# Minibinder design against coronavirus non-structural protein 2a

The target is non-structural protein 2a from Coronaviridae.

Target sequence: MAVAYADKPNHFINFPLTHFQGFVLNYKGLQFQILDEGVDCKIQTAPHISLTMLDIQPEDYKSVDVAIQEVIDDMHWGDGFQIKFENPHILGRCIVLDVKGVEELHDDLVNYIRDKGCVADQSRKWIGHCTIAQLTDAALSIKENVDFINSMQFNYKITINPSSPARLEIVKLGAEKKDGFYETIVSHWMGIRFEYTSPTDKLAMIMGYCCLDVVRKELEEGDLPENDDDAWFKLSYHYENNSWFFRHVYRKSFHFRKACQNLDCNCLGFYESPVEED

Starting binder sequence: GRRVEELTPKERKRYDELMQLVDEQLDLIDWQYNYGSDDEWQLAIDSHQKVLNMRAHVLQKYLGR

Here is the predicted structure of the unmutated complex.
């Protein structure tokens, strides 16, 4: 039987990297080097891995969603699996990192999605990569830019286990959201599921990130207004377990500052350099 | 040195982009110092001077500071 390919894709399965703070810190350092060299490019604000291209319609979303959940349910975690990022280079019009360690995940996603009767994967061999920036045509034509990028070094490794902030998402191509993110259709946690999706979760997240010390002091003194008892209990629980840090940093890089200004708290001090003295 | 107001539009655009990346990295580091696990706290310590050096580099390159 002939296999149908998504050679004109309209969606993809996304693995976001934005929750992996150590990776993001080093990734932004790499983007700094590129911009400081004077390379004319648009940097990527939302690092991710495209695990497979899809040619699907909205009627297929439920079937693809089920396939993703089945891949997650069938995963053999062991001590976790590792994703390696290395070898900055040019692929087409993009500066990318090679991504190793997700080939089995890619294969499983393709197989499970095809078993639902949906079109996944392109006819060309899939190669894992993570886009750093997109070059202009002018920048791509300049040999010195190409040589500089090919000379760059990067090596980073993450370990994915059930407690990791790893997600799989269906993402729609073709429409660009204002902040550079594609439209997300569905999103699955690969491991432990956190249920912070309500307006109460949003406020608890703001309070936890911005005012952690203030919230603890208010609890001891009695009168922080509660938006939702469940969110309050979850905030206290996750304060002790560090999982809040990953969730807060990703979700609050922009909105956190705006929320802190509204709450009249001193969380803007977190952006000050620890010491800049003469 | 130069003031930020003295930068050409091209210089200012690149200066702003570089400083945005510095600020985003410092934000991550500040958060890790205050709320991170032991491993994240150690990453913040190891990275902090590198990012401050990036900041100093941008200030020197564009403002002569």
């Amino acid at each position: 039987m002939a296999v149908a390919y998504a050679d004109k894709p309209n969606h993809f399965i996304n693995f976001p990297l934005t929750h992996f703070q150590g990776f993001v810190l080093n990734y932004k350092g790499l983007q700094f080097q590129i911009l400081d060299e004077g390379v004319d490019c648009k940097i990527q604000t939302a690092p991710h891995i495209s695990l497979t291209m899809l040619d699907i319609q909205p009627e297929d979303y439920k079937s693809v969603d089920v396939a993703i959940q089945e891949v997650i349910d069938d995963m053999h975690w062991g001590d976790g699996f590792q994703i390696k990022f290395e070898n900055p280079h040019i692929l087409g019009r993009c500066i990318v990192l090679d991504v190793k360690g997700v080939e089995e995940l890619h294969d499983d996603l393709v197989n499970y999605i095809r078993d639902k009767g949906c079109v996944a994967d392109q006819s060309r061999k899939w190669i894992g990569h993570c886009t750093i920036a997109q070059l202009t045509d002018a920048a791509l034509s300049i040999k010195e830019n190409v040589d500089f990028i090919n000379s760059m070094q990067f090596n980073y490794k993450i370990t994915i286990n059930p407690s990791s902030p790893a997600r799989l998402e269906i993402v729609k191509l073709g429409a660009e959201k204002k902040d550079g993110f594609y439209e997300t259709i569905v999103s699955h946690w690969m491991g432990i599921r956190f249920e912070y999706t309500s307006p109460t979760d949003k406020l608890a997240m703001i309070m936890g990130y911005c005012c952690l010390d203030v919230v603890r002091k208010e609890l001891e003194e009695g009168d922080l207004p509660e938006n939702d008892d469940d969110a309050w209990f979850k905030l206290s629980y996750h304060y002790e377990n560090n999982s809040w840090f990953f969730r807060h940093v990703y979700r609050k890089s922009f909105h956190f500052r705006k929320a802190c200004q509204n709450l009249d708290c001193n969380c803007l001090g977190f952006y000050e350099s620890p010491v800049e003295e003469d | 040195g130069r003031r930020v107001e003295e930068l050409t539009p091209k210089e200012r655009k690149r200066y702003d982009e570089l400083m945005q990346l510095v600020d985003e990295q410092l934000d991550l580091i500040d958060w890790q110092y205050n709320y991170g696990s032991d491993d994240e706290w150690q990453l913040a310590i190891d990275s902090h001077q590198k990012v401050l050096n990036m900041r100093a580099h941008v200030l020197q390159k564009y403002l002569g500071r």

All structures and changes in binding described here are computed predictions, not measurements.

## 1. Binder position 18

Once tryptophan is introduced in place of Leu18, the predicted interaction weakens greatly. Leucine, on the binder's first helix, rests against target Phe32, Leu35 and Asp36. The variant cannot be placed reliably, so its contacts are unknown, but the indole ring may be too bulky for this spot. The starting design remains the running best.

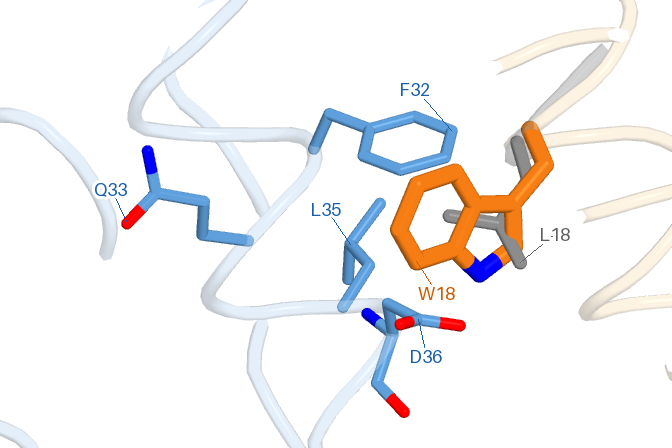
Tryptophan (new, orange) in place of Leu18 (old, gray), overlaid on the earlier pose, with target Phe32, Gln33, Leu35 and Asp36 in blue. The close-ups each come from a single predicted structure, whose polar contacts are dashed; the text goes by what most predictions agree on, which may be fewer bonds.

## 2. Binder position 24

Aspartate in place of Glu24 makes the binder bind better, by prediction. Both first-helix acids touch target Lys28 and form a salt bridge with it, so contacts alone do not explain the gain. The shorter side chain may suit the binder's shifted placement. Asp24 enters the running best.

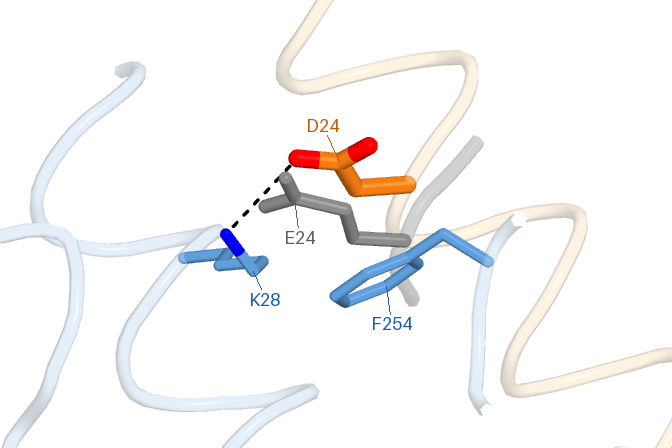
Aspartate in place of Glu24, with target Lys28 and Phe254.

## 3. Binder positions 27 and 43

What glutamate in place of Asp27 and phenylalanine in place of Leu43 do together is sharply reduce predicted binding. Position 27 has no lasting target contact with either acid. On the second helix, Leu43 meets target Gly22 and Leu25, whereas phenylalanine keeps only Leu25 as the binder moves. The ring may fit poorly, though its effect is not isolated. Neither replacement is kept.

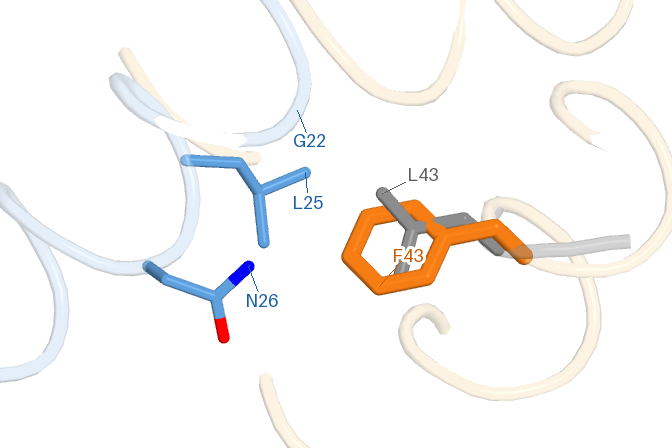
Phenylalanine in place of Leu43, with the old binder overlaid on the new pose, near target Gly22, Leu25 and Asn26.

## 4. Binder positions 14 and 25

With asparagine in place of Arg14 and aspartate in place of Gln25, predicted affinity falls steeply. Arginine touches target Leu35 and hydrogen-bonds to the backbone of Leu35 and Val39; the shorter asparagine loses all of this. Aspartate keeps glutamine's contact with target Leu25 but not with Lys28.

The binder also shifts. Its Gln32 and Glu40 gain hydrogen bonds to target Gln21, but its Leu21 and Asp24 lose packing against target Lys28, and its Leu28 leaves target Val24. Either replacement could be responsible, and both are dropped.

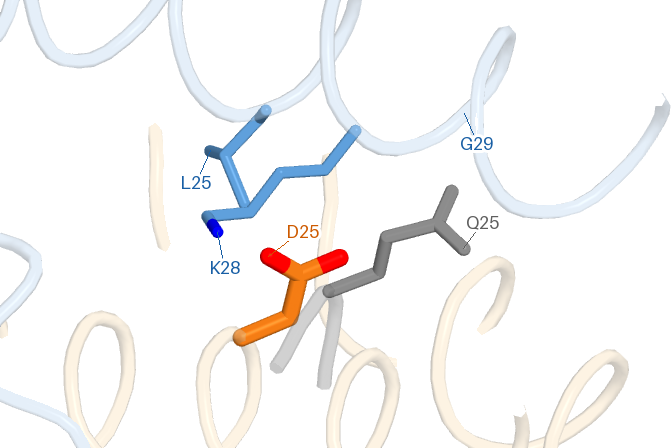
Aspartate in place of Gln25, with target Leu25, Lys28 and Gly29.

## 5. Binder position 18

With glycine in place of Leu18, the binder's predicted hold loosens greatly, and no dependable placement emerges. Glycine removes the side chain that meets target Phe32, Leu35 and Asp36, and tends to destabilize helices. Together with step 1, this suggests a need for a medium-sized hydrophobic residue. Leu18 stays.

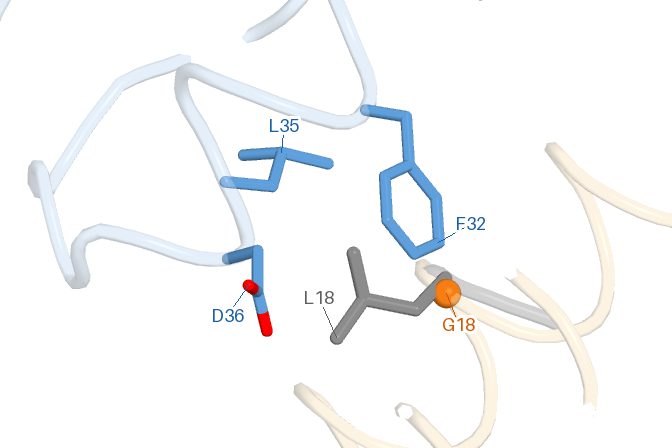
Glycine in place of Leu18, overlaid on the earlier pose, with target Phe32, Leu35 and Asp36.

## 6. Binder position 43

Once isoleucine is introduced in place of Leu43, the predicted interaction weakens. The binder shifts, and isoleucine only grazes target Leu25 and misses Gly22. The two isomers are similarly hydrophobic, so the likely difference is shape: isoleucine branches closer to the backbone. Leu43 is retained.

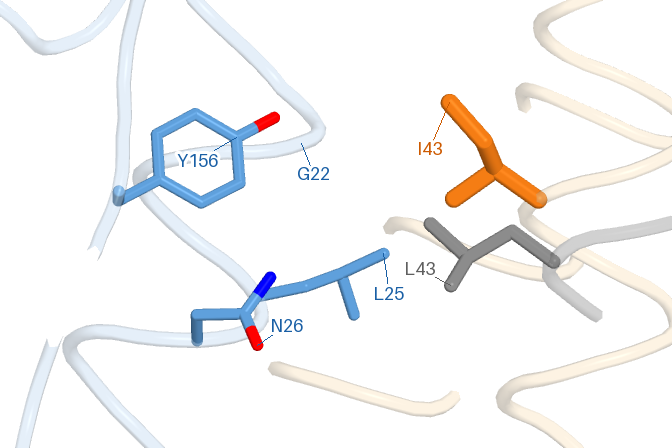
Isoleucine in place of Leu43, with target Gly22, Leu25, Asn26 and Tyr156.

## 7. Binder positions 28 and 57

Isoleucine in place of Leu28 and arginine in place of His57 together make the binder bind better in the prediction. Although the binder shifts, isoleucine keeps leucine's partners, target Gln21, Val24 and Leu25. On the second helix, arginine still lies against target Asp36 but exchanges histidine's hydrogen bond for a salt bridge. Charge pairing is a plausible cause, though neither replacement is tested alone. Both join the running best.

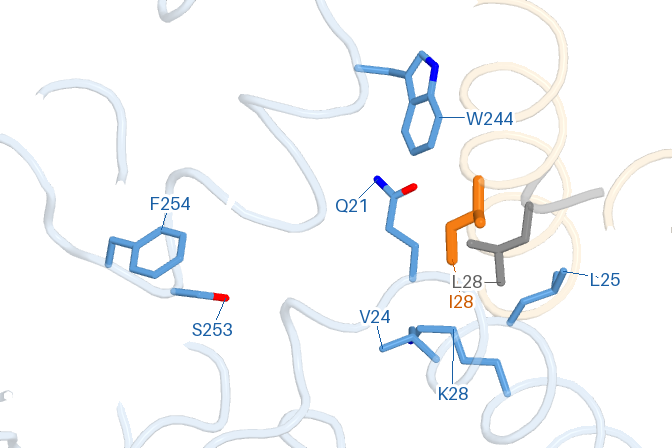
Isoleucine in place of Leu28, with target residues including Gln21, Val24, Leu25 and Lys28.

## 8. Binder position 43

What glutamate in place of Leu43 does is leave predicted binding about as it was. It gives up target Gly22, keeps Leu25, reaches Tyr156 and hydrogen-bonds to both Asn26 and Tyr156. These new contacts may offset the loss, a compensation that isoleucine and phenylalanine lack. The running best keeps leucine.

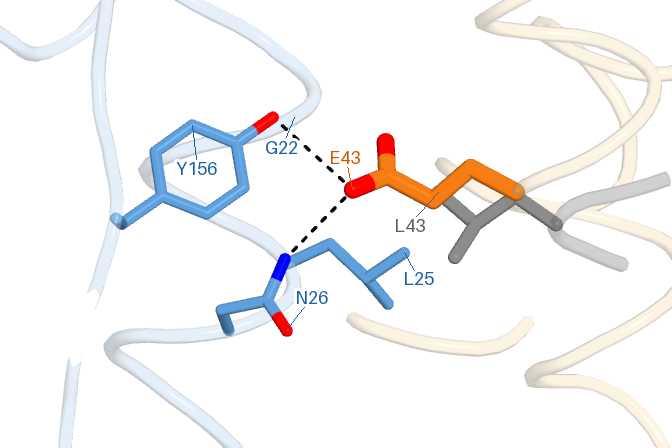
Glutamate in place of Leu43, with target Gly22, Leu25, Asn26 and Tyr156.

## 9. Binder positions 21 and 54

With methionine in place of Leu21 and glutamate in place of Met54, predicted affinity drops sharply. Leucine contacts target Lys28, Gln31, Phe32 and Ile43; in the shifted complex, methionine retains only Lys28 and Phe32. Position 54, on the second helix, still touches Phe32, but now sets a charge beside that nonpolar ring. Either change could be costly, and neither is carried forward.

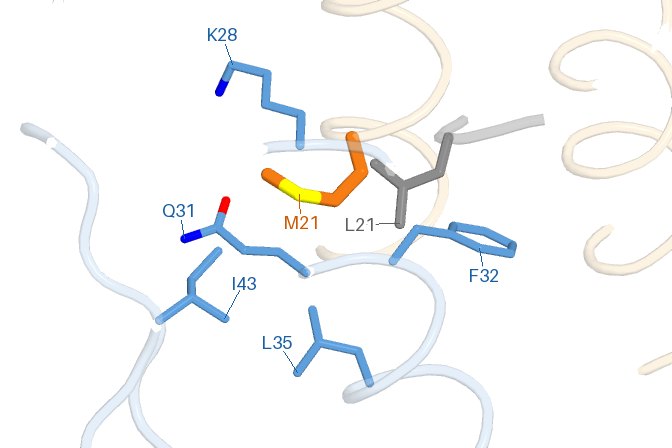
Methionine in place of Leu21, with target Lys28, Gln31, Phe32, Leu35 and Ile43.

## 10. Binder position 28

With lysine in place of Ile28, the modelled hold becomes much looser, and the binder's position is uncertain. Leucine and isoleucine both settle against target Gln21, Val24 and Leu25. A charged amine is probably hard to accommodate on this largely nonpolar patch. Ile28 stays.

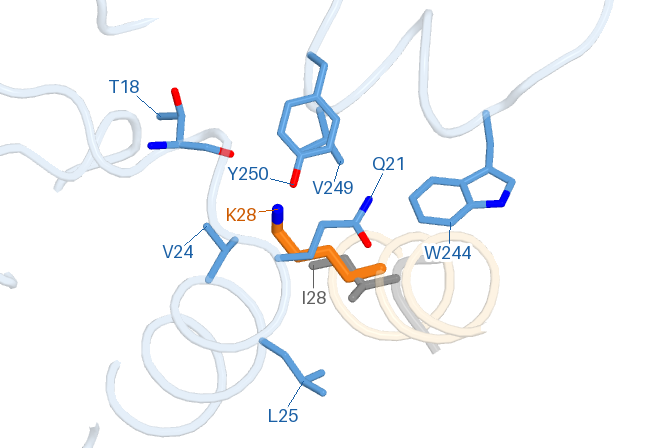
Lysine in place of Ile28, overlaid on the earlier pose, with target residues including Gln21, Val24, Leu25 and Trp244.

## 11. Binder positions 25 and 41

Once methionine is introduced in place of Gln25 and arginine in place of Trp41, the predicted interaction strengthens. In the running best, glutamine touches target Leu25 and Lys28 and hydrogen-bonds to the backbone of Gly29. Methionine loses that bond but lies against all three as the binder shifts, suggesting that nonpolar contact serves well here. Position 41, on the second helix, has no persistent contact before or after, yet an indirect contribution cannot be excluded. Both replacements are kept.

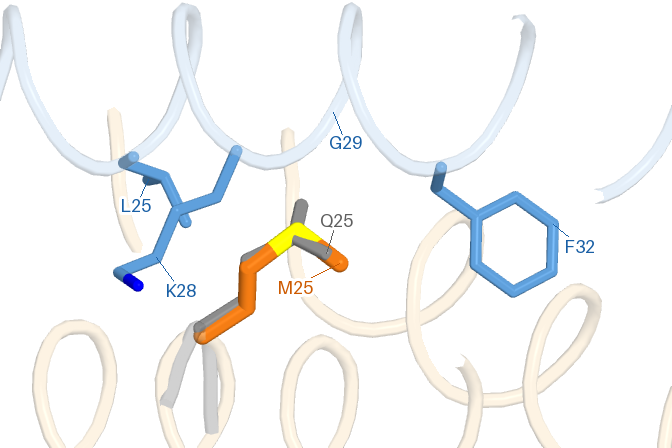
Methionine in place of Gln25, with the old binder overlaid on the new pose, near target Leu25, Lys28, Gly29 and Phe32.

## 12. Binder position 30

Threonine in place of Asp30 makes the binder bind much the same, by prediction. The binder moves, but neither first-helix side chain engages the target consistently, which probably explains the tolerance. The running best keeps aspartate.

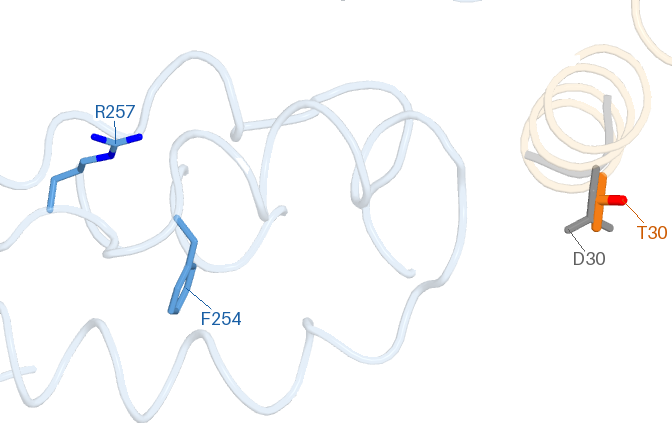
Threonine in place of Asp30, with target Phe254 and Arg257.

## 13. Binder positions 21 and 24

What tryptophan in place of Leu21 and glutamate in place of Asp24 do together is reduce predicted binding. In the shifted complex, tryptophan keeps target Lys28, Gln31 and Ile43, adds Leu35 and a hydrogen bond to Gln31, but loses Phe32. Glutamate preserves the salt bridge to Lys28, yet reverses the gain of step 2, so tryptophan cannot simply be blamed. Neither is adopted.

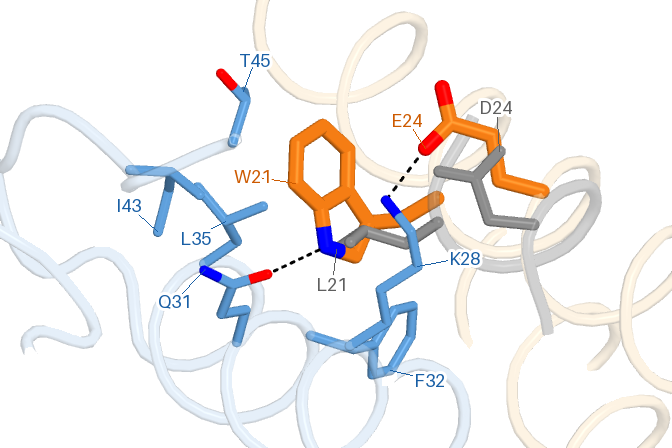
Tryptophan in place of Leu21 and glutamate in place of Asp24, with target residues including Lys28, Gln31, Phe32, Leu35 and Ile43.

## 14. Binder positions 24 and 32

With tryptophan in place of Asp24 and tyrosine in place of Gln32, predicted affinity falls. Tryptophan still touches target Lys28 but cannot form the salt bridge. On the first helix, glutamine only brushes target Gln21, Gly22 and Leu25, while tyrosine sits against Gln21 and Gly22 and hydrogen-bonds to the Gly22 backbone. The lost charge pair may outweigh these gains, though the replacements are not separated and the binder shifts. Both are dropped.

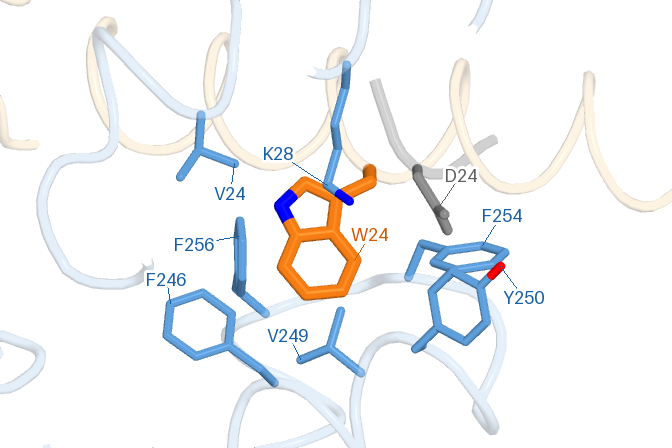
Tryptophan in place of Asp24, with target residues including Val24, Lys28, Phe246 and Phe254.

## The final design and the target's preferences

The best design overall comes from step 11 and carries Asp24, Met25, Ile28, Arg41 and Arg57. It is predicted to bind far better than the starting design, with a confidently modelled interface.

Final sequence: GRRVEELTPKERKRYDELMQLVDDMLDIIDWQYNYGSDDERQLAIDSHQKVLNMRARVLQKYLGR

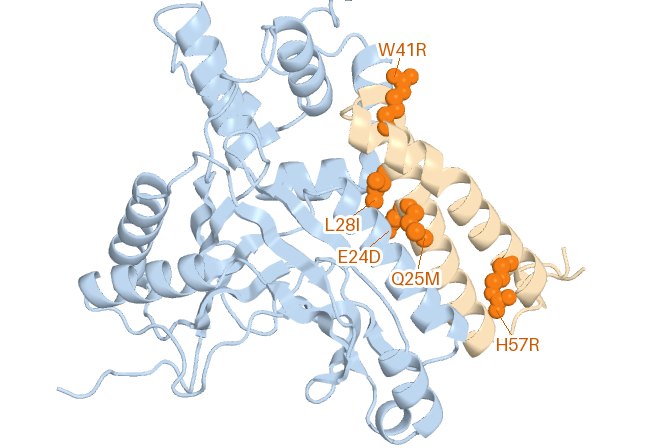
The final complex, with the target pale blue, the binder pale orange and side chains that differ from the start as orange spheres.

The predictions favor nonpolar coverage of the target's helical surface. Binder Leu18, Leu21, Val22, Met54 and Val58 gather around target Phe32, while binder Met25, Ile28, Ile29 and Leu43 cover target Leu25. Binder position 43 also accepts glutamate, which finds hydrogen-bonding partners.

Around this core, the favored design pairs binder Asp24 with target Lys28, and binder Arg57 and Lys61 with target Asp36. The long binder Arg14 reaches the backbone of target Leu35 and Val39.

In the binder, the predictions argue against glycine or tryptophan at 18, lysine at 28 and isoleucine at 43, and prefer aspartate to glutamate at 24. On the less certain evidence of paired replacements, they also discourage shortening Arg14, replacing Leu21, putting acids at 25 or 54, or putting aromatic rings at 24 or 43.